The target is an HTH marR-type domain-containing protein from Bacillota.

Target sequence: MHYLETGQYTYLAGEINALYHEVAVKMGISDSVQNILYVLCEKGGQCLQSEISKLTGISRQTINSAIRKLEKEEIVYLEQGKGRNTILCLTEKGKKFSAEKIMPLHEIENKIWNEWTAEEQQQYLTLTKKYRDGLKKYLEAML

Starting antibody Fv, numbered sequentially along each chain: VH: EVQLVESGGGLVQPGGSLRLSCAASEFTFSNYWMSWVRQAPGKGLEWVSVIGFKGFTLYADSVKGRFTISRDNSKNTLYLQMNSLRAEDTGVYYCARIDYASFGYWGQGTLVTVSS VL: DIQMTQSPSSLSASVGDRVTITCQASQDIFISLNWYQQKPGKAPKLLIFDISNLFTGVPSRFSASGSGTDFTFTISSLQPEDIATYYCHQSYSLPWTFGQGTRLEIK

Predicted complex (target, then binder):
Amino acid sequence: MHYLETGQYTYLAGEINALYHEVAVKMGISDSVQNILYVLCEKGGQCLQSEISKLTGISRQTINSAIRKLEKEEIVYLEQGKGRNTILCLTEKGKKFSAEKIMPLHEIENKIWNEWTAEEQQQYLTLTKKYRDGLKKYLEAML
Amino acid sequence: EVQLVESGGGLVQPGGSLRLSCAASEFTFSNYWMSWVRQAPGKGLEWVSVIGFKGFTLYADSVKGRFTISRDNSKNTLYLQMNSLRAEDTGVYYCARIDYASFGYWGQGTLVTVSS
Amino acid sequence: DIQMTQSPSSLSASVGDRVTITCQASQDIFISLNWYQQKPGKAPKLLIFDISNLFTGVPSRFSASGSGTDFTFTISSLQPEDIATYYCHQSYSLPWTFGQGTRLEIK
């Protein structure tokens, strides 16, 4: 039944998020901090603040609160970009902290990924993009 | 089997520069953190630098500001640019892949000698 | 920086002997303790990660244990091919650091 199949995807997505939350708890950081540090590592240690919410899928309010905490802890600092753009940057302390918190997570993800065939990897990305694009299309039509 | 092959070592005078390369094969290079580890003749192992799979970098204090780790994922190659070389930089330089927050696979190393 | 101290610095034993090497960290490193073997003229090889887990292809005569700051590496029955220098390594905090090494020889 089509509703059952869609529900299974929703439950799996929720279980994956819960597992990422368990990693964050074990690392002693919030989910938001985990996601921000993940993006910063992916971007080589800095990222436009405006892009953080887009890349993480977390609200701007929650991102701003996490950034203030990280700034107070001297993990990050803000630089003025062009115009009114603000760049979120890791400090040297922040780079060390991020490597310690994110490298183990990257290793887990890569282990999972490397157990799949090249076809499975390609198919997973293709279908995930197709689902995202479908949501975007039909959400726009509804609103 | 994972393969890592270093090259670019040699004899250089103090203050000189060298660029090391590490050619990677038999695994998806772009999905792994990579590191350089060195060993002075007759001595122990010393971590030098680590790079995330998208270019996030960290350095040991002894090389910070003089060495630059980089990678080209399209060529499956890790690099170490070494500037302002000192006698204490002499040693065998190993390329390593990070597995379980450890150095899971190592190249055979390339010798760097800094001597007048 | 976390200092790693190995004991003994060198060791001589007979084939079939049980060999034990210790490693002490200058602070708590939790489970982030790894062991490497380096044969003369060769690159190191990872033997054990996260205190006690054998890496791929490592013989079962190798084992390790410990917690906190005190760690032990054991070869249950020494073989001729086990001649090497053994290193402990902490991966808890950057900079990652190694013990000074233990050179193992056959009598």
């Amino acid at each position: 039944m089509h509703y059952l199949e869609t529900g299974q995807y929703t439950y799996l997505a929720g279980e994956i998020n819960a597992l990422y939350h368990e990693v964050a708890v074990k690392m002693g950081i919030s989910d938001s901090v985990q996601n921000i540090l993940y993006v910063l590592c992916e971007k080589g240690g800095q990222c436009l603040q405006s892009e953080i919410s887009k890349l993480t899928g977390i609200s701007r309010q929650t991102i701003n609160s996490a950034i203030r905490k990280l700034e107070k802890e001297e993990i990050v600092y803000l630089e003025q970009g062009k115009g009114r753009n603000t760049i979120l940057c890791l400090t040297e302390k922040g780079k060390k902290f991020s490597a310690e918190k994110i490298m183990p997570l990257h290793e887990i993800e890569n282990k999972i990924w490397n157990e799949w065939t090249a076809e499975e990897q390609q198919q997973y990305l293709t279908l995930t993009k197709k689902y995202r694009d479908g949501l975007k299309k039909y959400l726009e039509a509804m609103l | 089997e994972v393969q890592l092959v270093e090259s670019g070592g040699g004899l250089v005078q103090p203050g000189g520069s060298l660029r090391l390369s590490c050619a990677a094969s038999e695994f998806t290079f772009s999905n792994y953190w990579m590191s350089w580890v060195r060993q002075a003749p007759g001595k122990g192992l010393e971590w030098v630098s680590v790079i995330g799979f998208k270019g996030f970098t960290l350095y040991a204090d002894s090389v910070k500001g003089r060495f630059t780790i980089s990678r080209d994922n399209s060529k499956n190659t890790l690099y170490l640019q070494m500037n302002s070389l000192r006698a204490e930089d002499t040693g065998v330089y190993y390329c390593a892949r990070i597995d379980y927050a450890s150095f899971g696979y190592w190249g055979q190393g390339t010798l760097v000698t800094v001597s007048s | 920086d976390i200092q790693m101290t190995q004991s003994p610095s060198s060791l001589s034993a007979s084939v079939g002997d049980r060999v034990t090497i210790t490693c002490q960290a200058s602070q708590d490193i939790f489970i982030s303790l790894n062991w490497y073997q380096q044969k003369p003229g060769k690159a190191p090889k990872l033997l054990i990660f996260d205190i006690s887990n054998l890496f791929t292809g490592v013989p079962s005569r190798f084992s390790a244990s410990g917690s906190g700051t005190d760690f032990t590496f054991t070869i249950s029955s020494l073989q001729p091919e086990d001649i090497a220098t053994y290193y402990c390594h902490q991966s808890y905090s950057l900079p990652w650091t190694f013990g000074q090494g233990t050179r193992l020889e056959i009598k």

All structures and shifts in binding described here come from computation, not measurement.

The first variant combines heavy-chain Trp33Val and Ala101Tyr. Trp33, in CDR-H1, rests against target Ala99, Met103 and His106 and hydrogen bonds to that histidine, while the backbone of Ala101, in CDR-H3, bonds to target Glu107. Predicted binding is greatly diminished, and the starting design remains the template. The variant cannot be placed reliably on the target. Losing the broad indole or crowding position 101 could each be responsible.

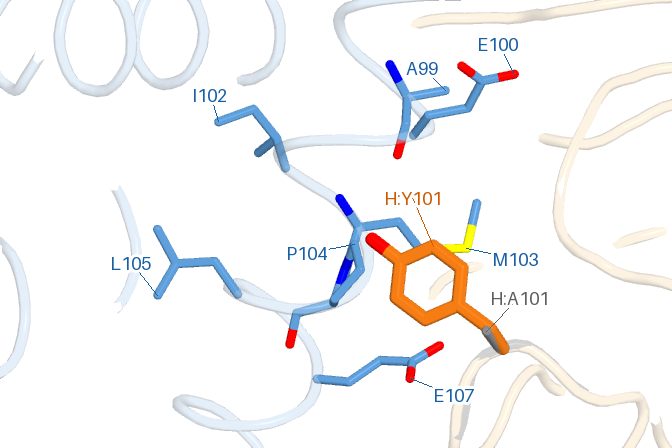
Heavy-chain Ala101Tyr, laid onto the starting pose near target Met103, Pro104 and Glu107, with the old side chain gray, the new one orange and target residues blue. Dashes in these pictures mark polar contacts in a single prediction; the discussion ignores those that don't recur across predictions.

Heavy-chain Asn31Asp alters a CDR-H1 residue whose backbone hydrogen bonds to target Asn110. Under this change, modelled binding is far worse, so the template stays. No dependable pose emerges. Aspartate could make the same backbone bond, which suggests that the trouble is its negative charge, brought toward a target helix bearing Glu107 and Glu109.

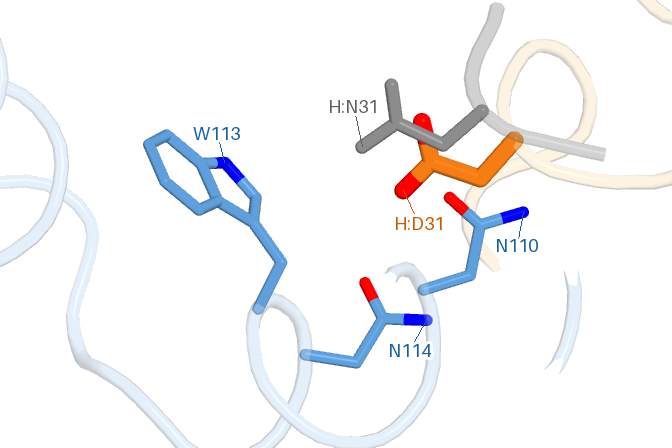
Heavy-chain Asn31Asp with target Asn110, Trp113 and Asn114.

Next comes heavy-chain Ile98Tyr in CDR-H3, where the isoleucine lies against target Met103. Predicted affinity relative to the template falls, and the change is dropped. The position of the antibody is again uncertain, perhaps because a long, rigid ring does not fit the space beside the methionine.

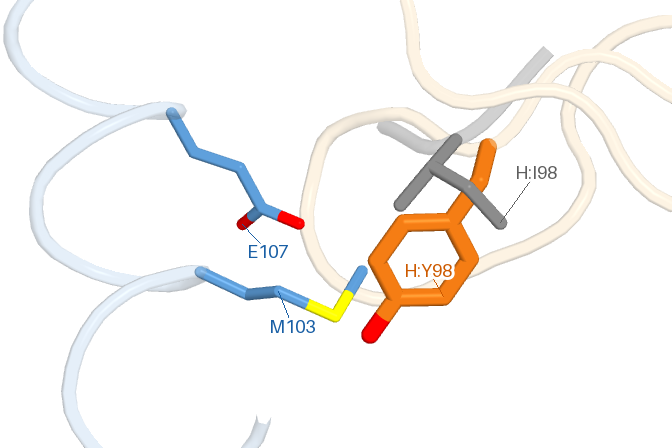
Heavy-chain Ile98Tyr with target Met103 and Glu107.

Heavy-chain Phe53Arg replaces a CDR-H2 ring that leans on target His106. It is expected to raise affinity, and this variant becomes the template. Arginine keeps the packing against His106, hydrogen bonds to both His106 and target Tyr38, and forms a salt bridge with target Glu42. Its long stem seems to stand in for the ring, while its charged tip engages polar groups that phenylalanine cannot pair with.

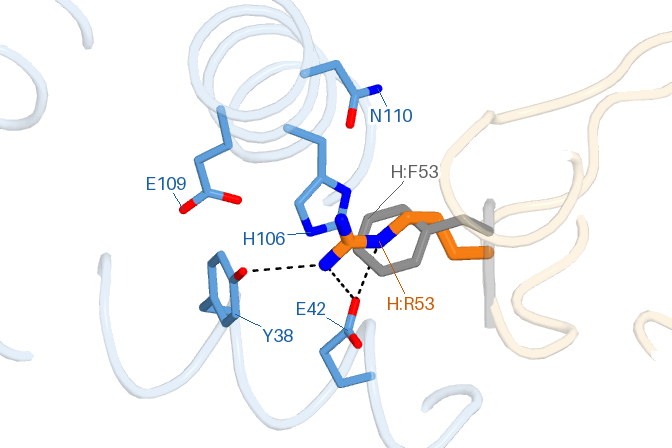
Heavy-chain Phe53Arg with target Tyr38, Glu42, His106 and Glu109.

Light-chain Phe30Gly and Leu94Phe are made together. Phe30, in CDR-L1, has no lasting contact with the target, whereas Leu94, in CDR-L3, sits against target Lys96 and bonds through its backbone to target Glu100. The pair yields a tighter predicted binder, and both changes enter the template. Phe94 keeps the leucine's contacts and adds target Ala99. Gly30 makes no persistent contact, and heavy-chain Tyr32 stops packing against target Asn110. Fuller coverage of the helix by the ring is a plausible reason, but an indirect effect of the glycine cannot be excluded.

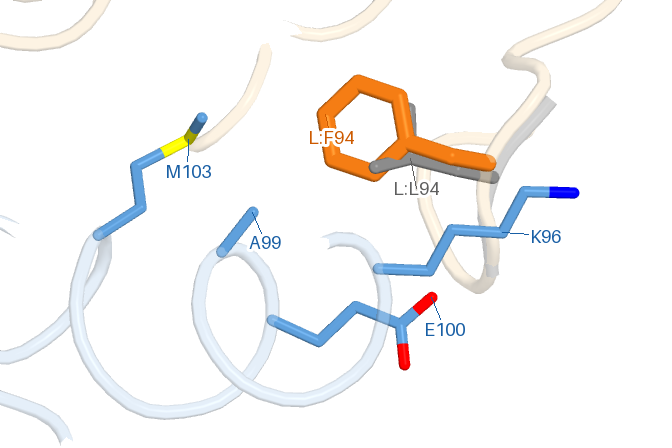
Light-chain Leu94Phe with target Lys96, Ala99, Glu100 and Met103.

Heavy-chain Tyr100Phe removes the hydroxyl from a CDR-H3 residue that, in this template, only grazes target Glu107 and Lys111. The change probably makes no difference to binding and is not kept. Phe100 bonds to Glu107 through its backbone, which needs no particular side chain, so the hydroxyl appears dispensable.

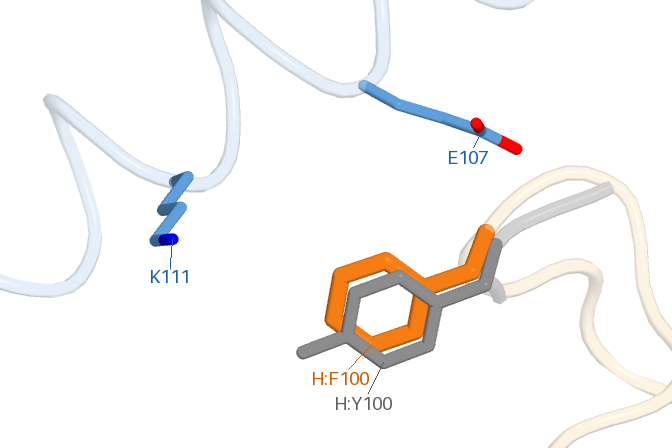
Heavy-chain Tyr100Phe with target Glu107 and Lys111.

Here heavy-chain Asn31Tyr and Ile98Leu are examined, at the positions that supply the backbone bond to target Asn110 and packing against target Met103. Computed binding is diminished, and neither is retained. Both contacts survive, and Tyr31 even adds a hydrogen bond to target Gln121. The contacts therefore do not explain the decline, and it cannot be assigned to either change alone.

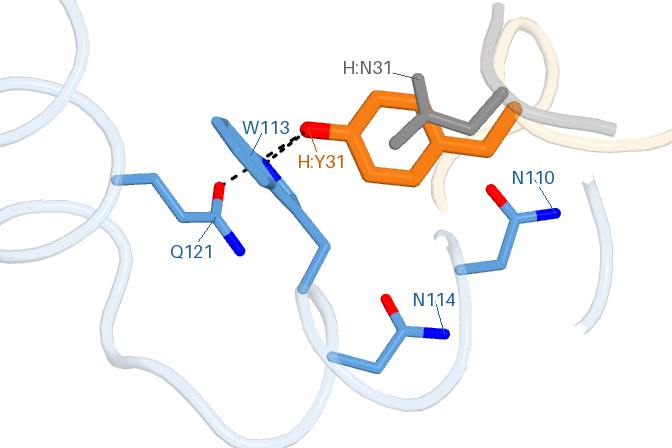
Heavy-chain Asn31Tyr with target Asn110, Trp113, Asn114 and Gln121.

Another variant pairs heavy-chain Leu58Phe with light-chain Tyr92Phe. Leu58, in CDR-H2, lies along target Lys95 and Lys96, and Tyr92, in CDR-L3, just brushes target Glu100. Under these changes, predicted binding is worse, and the template stands. Each phenylalanine touches what its predecessor did, while light-chain Ser93 and the backbone of light-chain Phe94 gain hydrogen bonds to target Lys96. Nothing here accounts for the loss or singles out one change, a reminder that extra bonds need not improve a design.

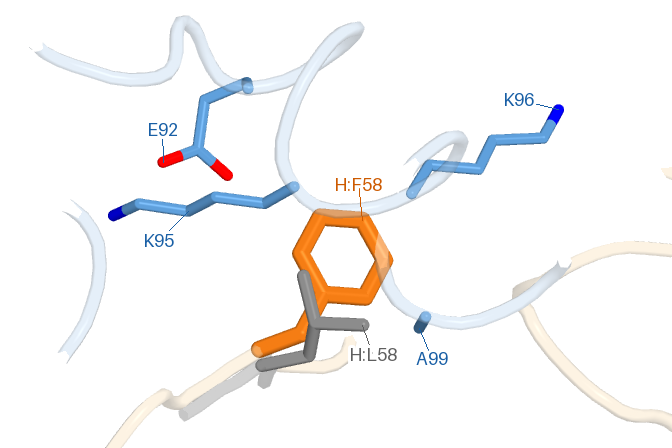
Heavy-chain Leu58Phe with target Glu92, Lys95, Lys96 and Ala99.

Heavy-chain Ile98Ser puts a small polar residue in place of the isoleucine that meets target Met103. For this variant, modelled affinity stays about level, and the template keeps isoleucine. Serine makes only faint contact with target Met103 and Glu107, while heavy-chain Tyr32 regains its packing against target Asn110. Taken with the tyrosine result, this suggests that position 98 tolerates a smaller side chain more readily than a much larger one.

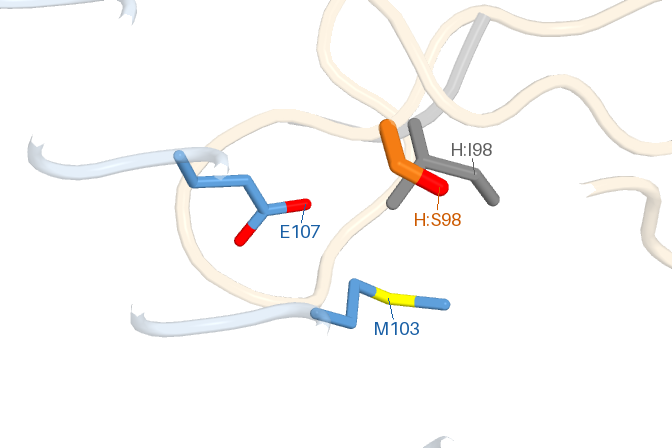
Heavy-chain Ile98Ser with target Met103 and Glu107.

Light-chain Phe94Tyr adds a hydroxyl to the ring that covers target Lys96 and Ala99, at a position whose backbone bonds to target Glu100. It is expected to lower affinity, so phenylalanine stays. Tyrosine makes all the same contacts, leaving the cause unclear. One possibility is that the hydroxyl loses contact with water without finding a bonding partner.

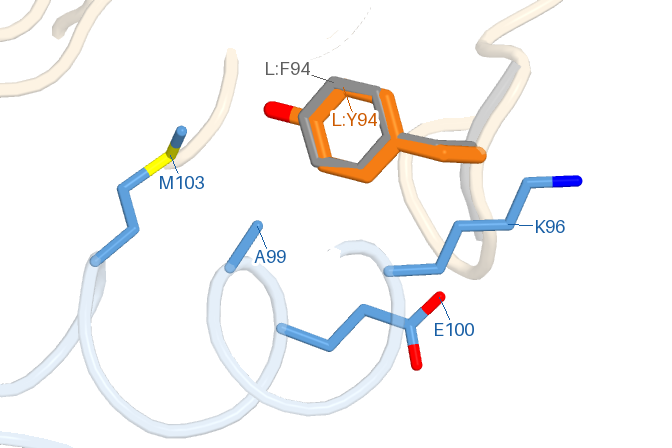
Light-chain Phe94Tyr with target Lys96, Ala99, Glu100 and Met103.

Heavy-chain Tyr32Asn shortens a CDR-H1 residue that hydrogen bonds to target Asn114. Applied to the template, it yields a roughly equivalent binder in the predictions and is not adopted. Asn32 bonds instead to target Asn110, one helical turn away. One polar contact apparently substitutes for the other, with little need for the ring.

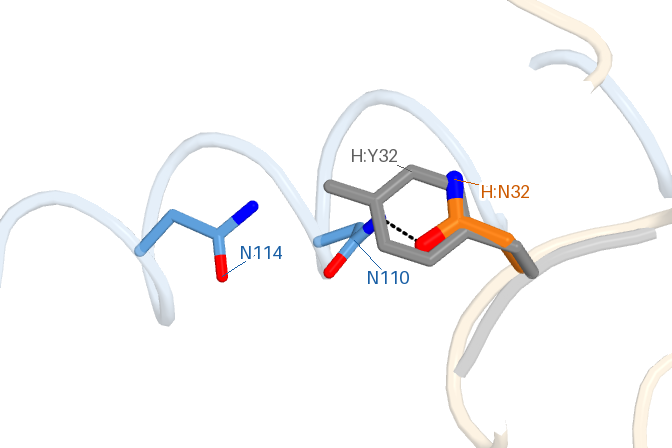
Heavy-chain Tyr32Asn with target Asn110 and Asn114.

Heavy-chain Phe56Trp enlarges a CDR-H2 ring nestled among target Cys41, Gly44, Leu90, Lys95, Ser98 and Ala99. The change probably impairs binding and is set aside. Tryptophan loses touch with Leu90 and Ser98, although heavy-chain Tyr32 recovers its packing against target Asn110. The pocket seems sized for phenylalanine, with the wider indole unable to settle as deeply.

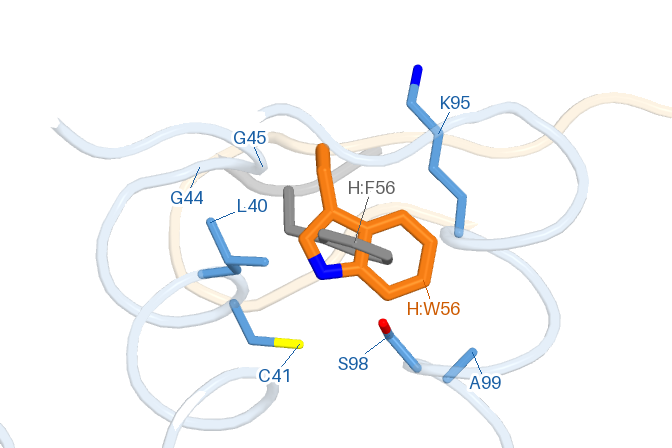
Heavy-chain Phe56Trp with target Cys41, Gly44, Lys95, Ser98 and Ala99.

Here heavy-chain Leu58Thr is examined on its own, replacing the leucine that spans target Lys95 and Lys96. Predicted binding is sharply diminished, and leucine is retained. Threonine scarcely reaches Lys96 and leaves Lys95 altogether, and light-chain Ser93 loses its hydrogen bond to target Glu100. Lysines have long hydrocarbon stems beneath their charges, and the short, polar threonine likely fails to cover them, loosening the neighboring light-chain contact too.

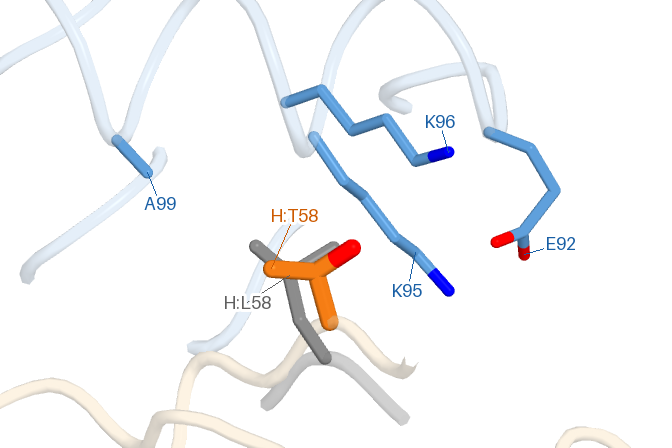
Heavy-chain Leu58Thr with target Glu92, Lys95, Lys96 and Ala99.

Heavy-chain Ala101Ser adds a hydroxyl to the CDR-H3 residue whose backbone bonds to target Glu107. Under this change, computed binding is better, and the variant becomes the template. Serine preserves the backbone bond and adds one from its side chain to the same glutamate. The gain likely comes from placing a donor beside an acidic partner while adding very little bulk.

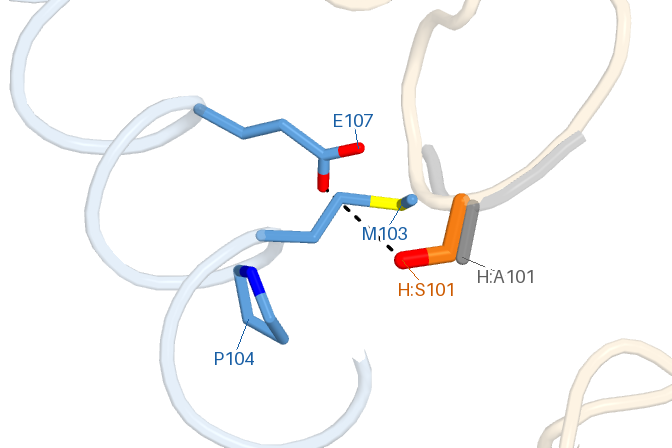
Heavy-chain Ala101Ser with target Met103, Pro104 and Glu107.

This is the best design overall, carrying heavy-chain Phe53Arg and Ala101Ser with light-chain Phe30Gly and Leu94Phe. It is predicted to bind far better than the starting antibody, and its interface is modelled with confidence.

Final sequence: VH: EVQLVESGGGLVQPGGSLRLSCAASEFTFSNYWMSWVRQAPGKGLEWVSVIGRKGFTLYADSVKGRFTISRDNSKNTLYLQMNSLRAEDTGVYYCARIDYSSFGYWGQGTLVTVSS VL: DIQMTQSPSSLSASVGDRVTITCQASQDIGISLNWYQQKPGKAPKLLIFDISNLFTGVPSRFSASGSGTDFTFTISSLQPEDIATYYCHQSYSFPWTFGQGTRLEIK

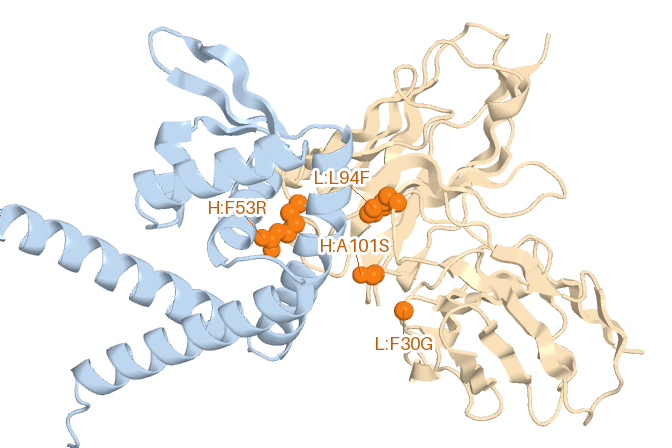
The whole final complex, with the target pale blue, the antibody pale orange and side chains that differ from the start shown as orange spheres.

Against this target, the predictions favor a well-fitted nonpolar core. Heavy-chain Phe56 fills the pocket around target Cys41 and Leu90, and heavy-chain Leu58 covers target Lys95 and Lys96. Target Met103 is surrounded by heavy-chain Trp33 and Ile98 and light-chain Phe94 and Trp96. Of these, Ile98 can give way to serine, while Trp33 is never varied alone and Trp96 is untested.

Around that core, the predictions favor positive charge and hydrogen-bond donors facing the target's glutamates. In the final model, heavy-chain Arg53 forms salt bridges with target Glu42 and Glu109 and bonds to target Tyr38 and His106, and the small heavy-chain Ser101 holds target Glu107 through both backbone and side chain. Heavy-chain Lys64, an untested framework residue, pairs with target Glu92. Heavy-chain positions 32 and 100 appear more forgiving, accepting asparagine and phenylalanine respectively.

The predictions disfavor aspartate at heavy-chain position 31, tryptophan at 56, threonine at 58 and tyrosine at 98, as well as tyrosine in place of phenylalanine at light-chain position 94. They lean toward side chains that fit the available space, and toward adding polar groups where the target offers a partner for them.